The target is a BTB domain-containing protein from Euteleostomi, and the binder is a nanobody; residues are numbered sequentially along each chain.

Target sequence: MSGESVVSSAVPAAATRTTSFKGASPSSKYVKLNIGGALYYTTMQTLTKQDTMLKAMFSGRMEVLTDSEGWILIDRCGKHFGTILNYLRDGAVPLPESRREIEELLAEAKYYLVQGLVDECQAALQPNVAQAGPGRVFLHLSW
Starting nanobody: QVQLVESGGGLVQPGRSLRLSCAASGYTGTFLLMAWYRQAPGKQRELVASITLYGRTNYADSVKGRFTISRDNGKNTVYLQMNSLKPEDTAVYYCNVFPPDYWGQGTQVTVSS

Every structure and every binding outcome described here was computed by a model; none was measured in a laboratory.

## Trial 1: T52R and Y54S

Both substitutions fell in CDR2 of the starting design, the best design so far at this point. Thr52 packed against the target's Leu113. Tyr54 packed against the target's Lys110 and Leu113 and hydrogen-bonded to its Gln115. The variant put a long, positively charged arginine at the first position and a small, polar serine at the second.

T52R with Y54S, predicted call: worse. The starting design was kept. The model did not settle on a reliable placement for the variant, so there were no new contacts to compare. A likely reason is that serine is too small to replace the broad contact surface of tyrosine, though the pair does not show which substitution did the harm.

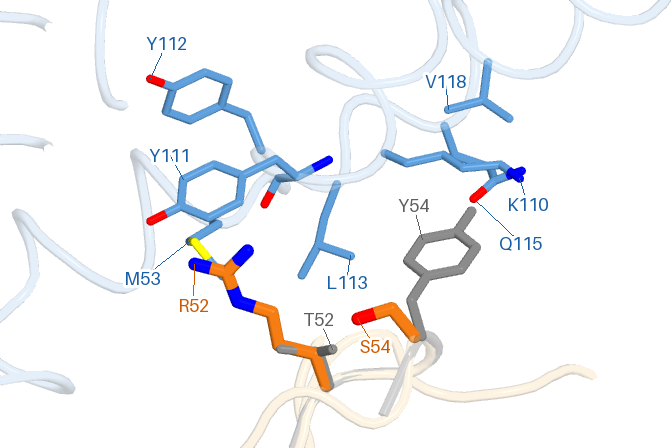
T52R and Y54S laid onto the earlier design's pose, with the old side chains in gray, the new ones in orange and the target's Met53, Lys110, Tyr111, Tyr112, Leu113, Gln115 and Val118 in blue. These views use one predicted model apiece and draw its polar contacts as dashes; the text follows the consensus of the predictions, so the two can differ.

## Trial 2: F98P

Phe98, in CDR3, packed against four target residues: Asp51, Lys55, Ala56 and Arg61. The substitution replaced its aromatic ring with the small, rigid ring of proline.

Binding to the target was examined for the F98P variant, and the predicted result was a large loss relative to the best design so far, which stayed the starting design. No dependable pose emerged for the variant. Proline offers much less surface than phenylalanine, which probably cost the design packing at the centre of its CDR3 contact.

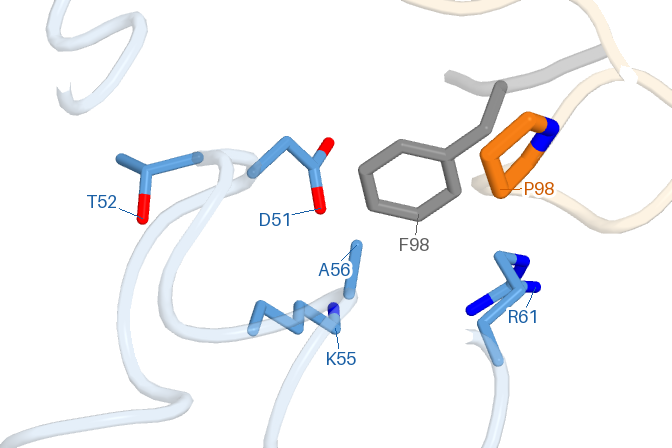
F98P laid onto the earlier design's pose, with the target's Asp51, Thr52, Lys55, Ala56 and Arg61.

## Trial 3: L33Q and S50A

Leu33, in CDR1, made only marginal contact with the target's Ala56, Arg61 and Met62. Ser50, in CDR2, had no lasting contact with the target. The variant made position 33 polar and removed the hydroxyl at position 50.

Model output for L33Q with S50A: severely impaired predicted binding to the target. The best design so far was unchanged. The interface could not be modelled reliably. The earlier contacts were too slight to explain so large a loss. Placing a polar glutamine where a greasy leucine had been may have contributed, but the pair cannot be separated.

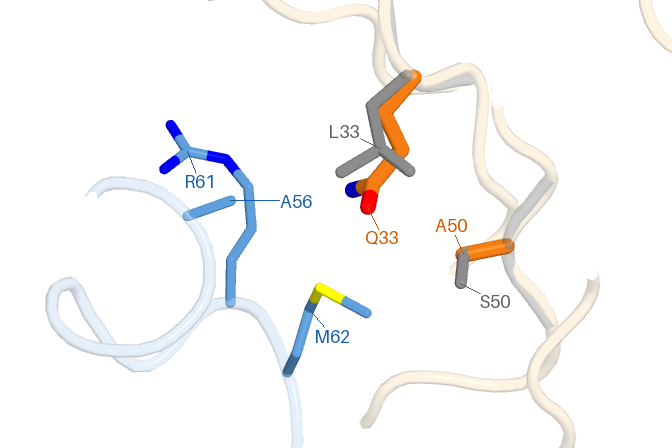
L33Q and S50A laid onto the earlier design's pose, with the target's Ala56, Arg61 and Met62.

## Trial 4: D101W

Asp101, in CDR3, packed against the target's Arg61 and formed a salt bridge with it. The substitution exchanged this small, negatively charged side chain for a large aromatic one.

The consequence of D101W for predicted binding was that binding improved. The variant became the best design so far, and Trp101 was carried forward. In the model, Trp101 packed against the target's Ala56, Arg61 and Met62 and hydrogen-bonded to Ser59. The binder shifted as a whole, and Phe98 lost its contact with Arg61. The broader packing of tryptophan plausibly outweighed the lost salt bridge.

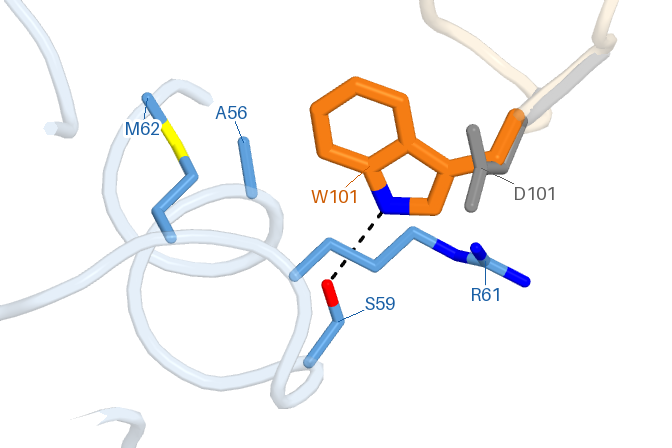
D101W, with the old binder laid onto the new pose and the target's Ala56, Ser59, Arg61 and Met62.

## Trial 5: R56N and W101H

Arg56, in CDR2, packed against the target's Tyr111. Trp101 made the contacts just described, with Ala56, Ser59, Arg61 and Met62. The variant shortened the first side chain, removing its charge, and replaced the second with the smaller ring of histidine.

R56N with W101H greatly weakened predicted binding, so the D101W design remained the best so far. The model gave no trustworthy arrangement of the new side chains. Both replacements are smaller than the residues they displaced, so lost packing is a reasonable inference, but the share due to each is unknown.

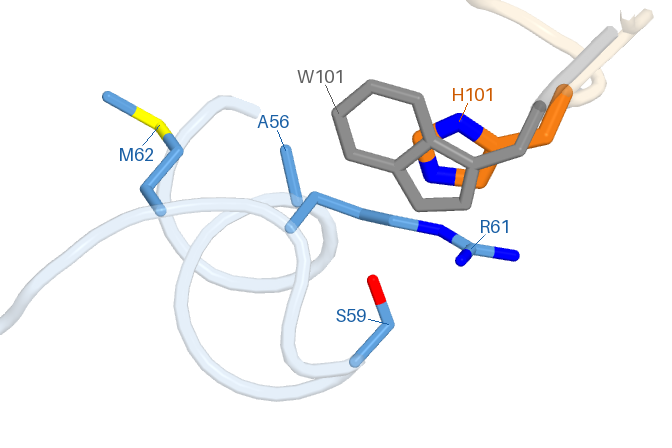
W101H, with the target's Ala56, Ser59, Arg61 and Met62.

## Trial 6: L33P and F98T

In the best design so far, Leu33 only grazed the target's Met53, Ala56 and Met62, while Phe98 packed against Asp51, Lys55 and Ala56. The variant placed proline in CDR1 and a small, polar threonine in CDR3.

The model's guess was that L33P with F98T strongly weakens binding. Neither substitution was kept. Again there was no reliable pose from which to read contacts. Threonine has no aromatic surface to replace that of phenylalanine, a probable contributor, although proline at position 33 may also have mattered.

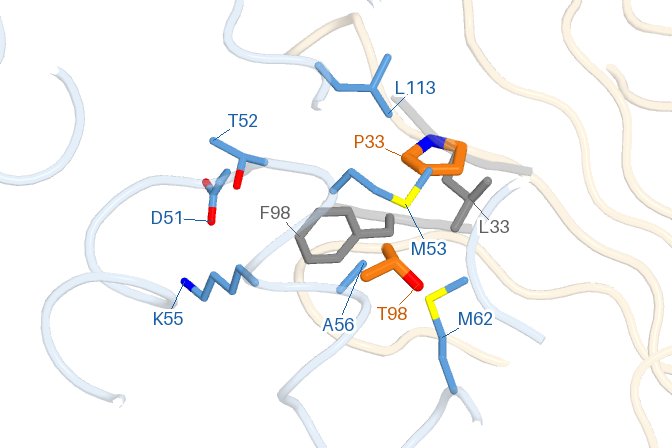
F98T and L33P laid onto the earlier design's pose, with the target's Asp51, Thr52, Met53, Lys55, Ala56, Met62 and Leu113.

## Trial 7: F98W

Phe98 still packed against the target's Asp51, Lys55 and Ala56. This substitution kept the side chain aromatic but made it larger.

F98W, predicted call: much worse. The best design so far stood. Trp98 kept all three of the old contacts and added Thr52. Elsewhere, however, Trp101 lost its packing on Ala56 and Met62 and its hydrogen bond to Ser59. The extra bulk at position 98 may have been accommodated at the expense of its neighbour at position 101.

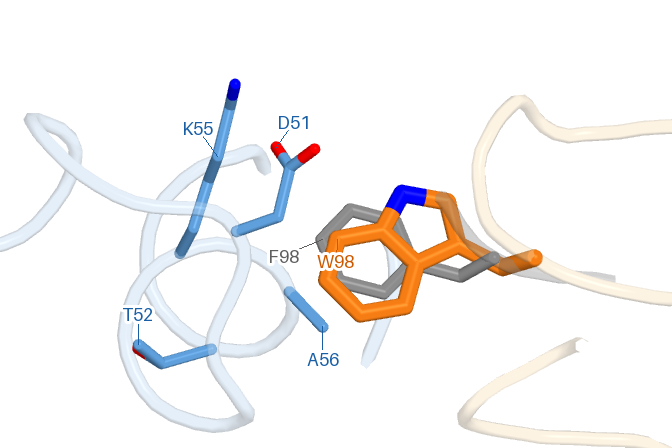
F98W, with the target's Asp51, Thr52, Lys55 and Ala56.

## Trial 8: F98V

The same phenylalanine, with the same three target contacts, was replaced by valine, which is hydrophobic but small and not aromatic.

Binding to the target was examined for the F98V variant, and the predicted result was a large loss relative to the best design so far, which was retained. The variant's pose was too uncertain to yield contacts. Valine keeps the hydrophobic character but not the size or the ring, which suggests that greasiness alone does not suffice here.

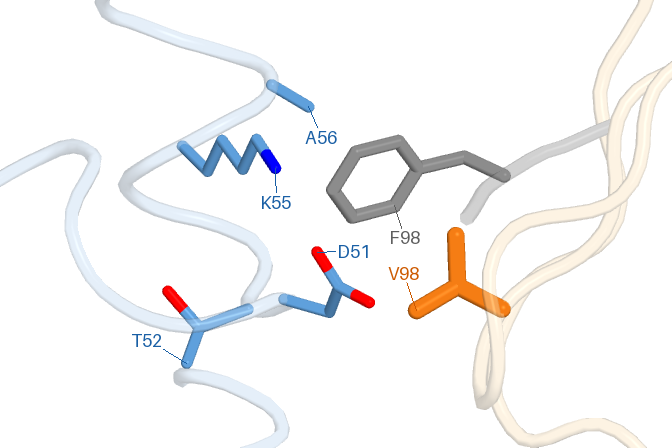
F98V, with the target's Asp51, Thr52, Lys55 and Ala56.

## Trial 9: Y54L and N58K

After the shift that came with Trp101, Tyr54 packed against the target's Lys110, Leu113, Gln115 and Val118 and hydrogen-bonded to Gln115. Asn58, also in CDR2, had no steady contact. The variant introduced leucine at position 54 and a positively charged lysine at position 58.

Model output for Y54L with N58K: severely impaired predicted binding to the target. The best design so far did not change. No contacts could be assigned with any assurance. Leucine can pack but cannot hydrogen-bond through its side chain, so losing the bond to Gln115 is one plausible cause; the added lysine is not excluded.

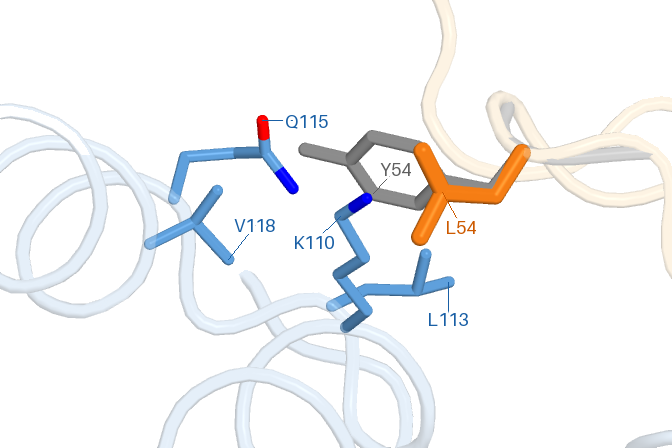
Y54L laid onto the earlier design's pose, with the target's Lys110, Leu113, Gln115 and Val118.

## Trial 10: T57R

Thr57, in CDR2, had no steady contact with the target. The substitution made it long and positively charged.

The consequence of T57R for predicted binding was that binding held at about the same level. With no gain to justify a change, Thr57 was kept. Arg57 made no steady contact either, which fits the flat result: the position appears to lie outside the working interface.

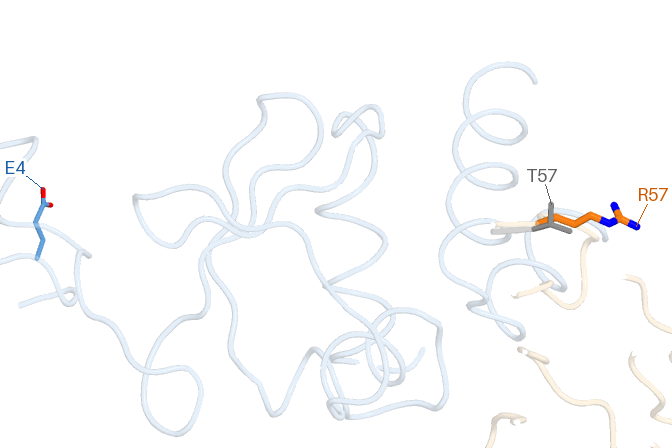
T57R, with the target's Glu4.

## Trial 11: Y54F and N58S

Tyr54 retained its packing against Lys110, Leu113, Gln115 and Val118 and its hydrogen bond to Gln115, while Asn58 remained without steady contact. Phenylalanine kept the ring of tyrosine but lacked its hydroxyl; serine shortened position 58.

Y54F with N58S greatly weakened predicted binding, and neither substitution was adopted. The variant had no well-defined modelled interface. The missing hydroxyl, and with it the hydrogen bond to Gln115, is a likely factor, but N58S changed at the same time and its effect was not isolated.

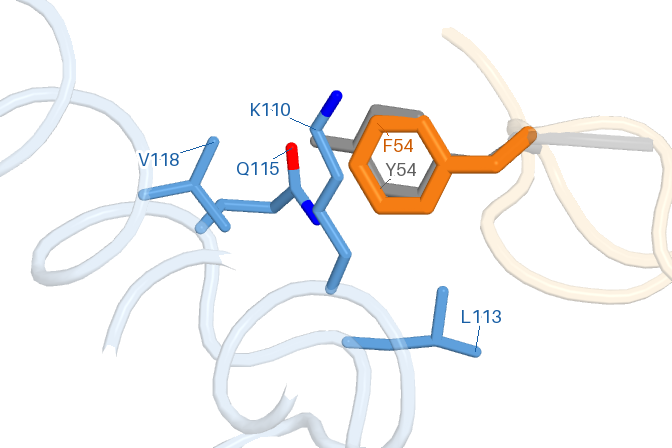
Y54F laid onto the earlier design's pose, with the target's Lys110, Leu113, Gln115 and Val118.

## Trial 12: N96D and F98W

Asn96, in CDR3, had no steady target contact, and Phe98 packed against Asp51, Lys55 and Ala56. The variant repeated the tryptophan of F98W, this time alongside a negatively charged aspartate at position 96.

The model's guess was that N96D with F98W strengthens binding. This became the best design so far, and both substitutions were carried forward. Asp96 packed against the target's Arg61 and formed a salt bridge with it. Trp98 touched Asp51, Thr52, Lys55 and Ala56. The pose shifted, and Trp101 gained packing on Ser59. Since F98W alone had fared far worse, Asp96 probably made the difference by pairing its charge with that of Arg61, though N96D was not tested alone.

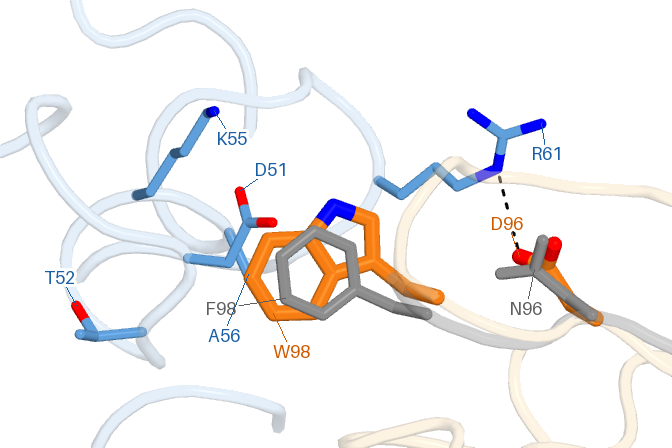
F98W and N96D, with the target's Asp51, Thr52, Lys55, Ala56 and Arg61.

## Trial 13: L32F and P99F

Leu32, in CDR1, packed against the target's Asp51, Leu113 and Gln115. Pro99, in CDR3, packed against Asp51. Both became phenylalanine.

L32F with P99F, predicted call: much worse. The best design so far was kept. The model proposed no pose firm enough to interpret. Two bulkier side chains may have been hard to fit into an already packed interface, but the contacts cannot confirm this or separate the two.

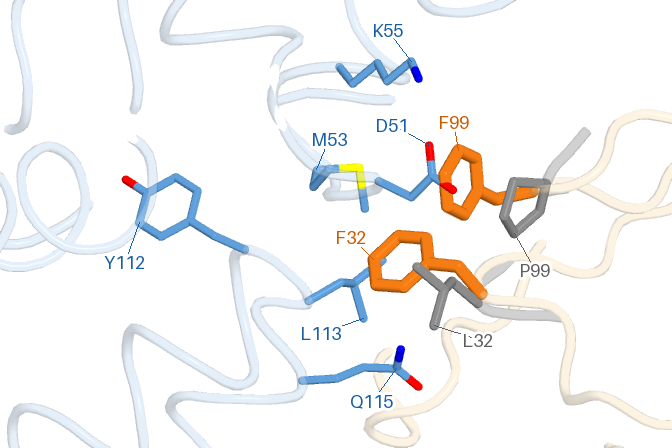
L32F and P99F laid onto the earlier design's pose, with the target's Asp51, Met53, Lys55, Tyr112, Leu113 and Gln115.

## Trial 14: Y54W and W101Q

Tyr54 now packed against the target's Lys110, Leu113 and Val118, and Trp101 against Ala56, Ser59 and Arg61. The variant enlarged the aromatic group at position 54 and replaced the one at position 101 with polar glutamine.

Binding to the target was examined for the Y54W and W101Q variant, and the predicted result was a large loss relative to the best design so far, which stood. The new side chains could not be placed with certainty. Glutamine lacks the aromatic surface of tryptophan, a plausible source of loss, but the contribution of Y54W remains unknown.

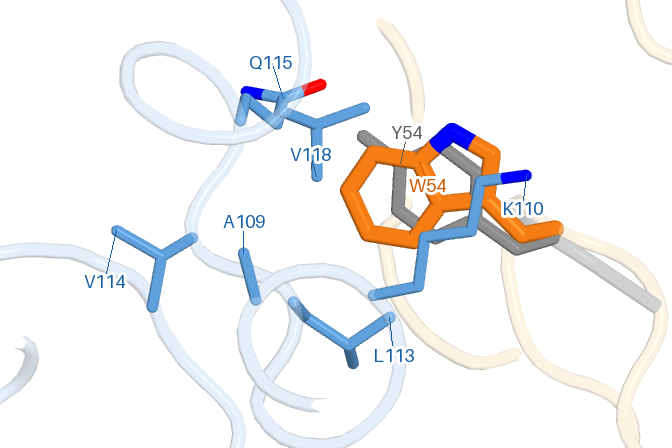
Y54W laid onto the earlier design's pose, with the target's Ala109, Lys110, Leu113, Val114, Gln115 and Val118.

## Trial 15: Y54D

Here Tyr54, with its packing on Lys110, Leu113 and Val118, was the only residue changed. Aspartate is shorter, negatively charged and not aromatic.

Model output for Y54D: severely impaired predicted binding to the target. Tyr54 was retained. Asp54 packed only against Leu113. The pose shifted: Leu32 lost Gln115 and Trp101 lost Ala56, while Arg56 gained a hydrogen bond to the backbone of Tyr111 and moved away from the like-charged Arg76. Those compensations evidently did not make up for the tyrosine's lost packing surface.

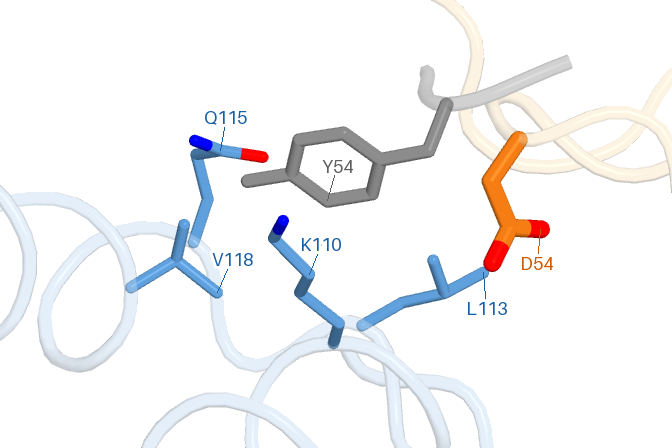
Y54D, with the target's Lys110, Leu113, Gln115 and Val118.

## Trial 16: L33I and W98Y

Leu33 barely met the target, at Met62, while Trp98 packed against Asp51, Thr52, Lys55 and Ala56. The variant exchanged leucine for its isomer isoleucine and tryptophan for tyrosine, a smaller aromatic residue with a hydroxyl.

The consequence of L33I with W98Y for predicted binding was that binding improved. Both substitutions were carried forward in the new best design so far. Ile33 packed against the target's Met53 and Leu113. Tyr98 gave up Lys55 but kept Asp51, Thr52 and Ala56, and its side chain hydrogen-bonded to the backbone of Thr52 and Ala56. Those added polar contacts plausibly helped, as did the firmer hydrophobic contact of Ile33; the pair leaves their shares open.

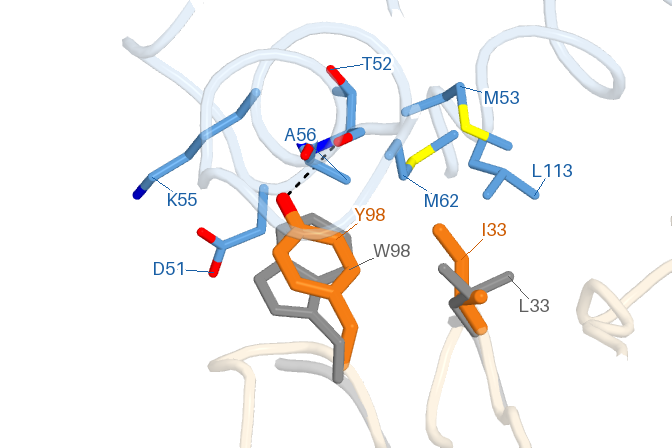
W98Y and L33I, with the target's Asp51, Thr52, Met53, Lys55, Ala56, Met62 and Leu113.

## The final design

The overall best was the L33I and W98Y variant, which also carried N96D and D101W. Its predicted binding was far better than that of the starting design.

Final nanobody: QVQLVESGGGLVQPGRSLRLSCAASGYTGTFLIMAWYRQAPGKQRELVASITLYGRTNYADSVKGRFTISRDNGKNTVYLQMNSLKPEDTAVYYCDVYPPWYWGQGTQVTVSS

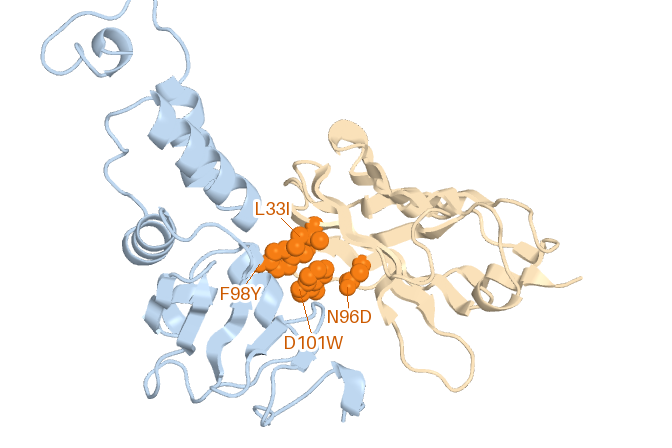
The whole final complex, with the target in pale blue, the binder in pale orange and the side chains that differ from the start as orange spheres.

## What this target wants from a binder

The predictions favor an aromatic CDR3 set against the target's Asp51 to Met62 stretch. At position 98, proline and valine each fared far worse alone, as did threonine in a pair. Size and context also mattered: tryptophan failed alone but was accepted beside Asp96, and tyrosine did better still when paired with L33I. At position 101, tryptophan is favored over aspartate; histidine and glutamine did poorly, though only in pairs. A negative charge at position 96 suits the target's Arg61, with the reservation that it was tested only alongside F98W.

In CDR2, tyrosine is favored at position 54, where it meets Lys110, Leu113, Gln115 and Val118. Aspartate alone was far worse, and serine, leucine, phenylalanine and tryptophan all accompanied losses in pairs. In CDR1, a branched hydrophobic residue is favored at position 33, while glutamine and proline appeared only in losing pairs. Leu32 and Pro99 are best left alone until their substitutions are tested separately, and position 57 seems to offer little either way.

The changes to avoid, then, are those that shrink the aromatic contacts at 54 and 98, or that add bulk without checking what the neighbouring side chains lose.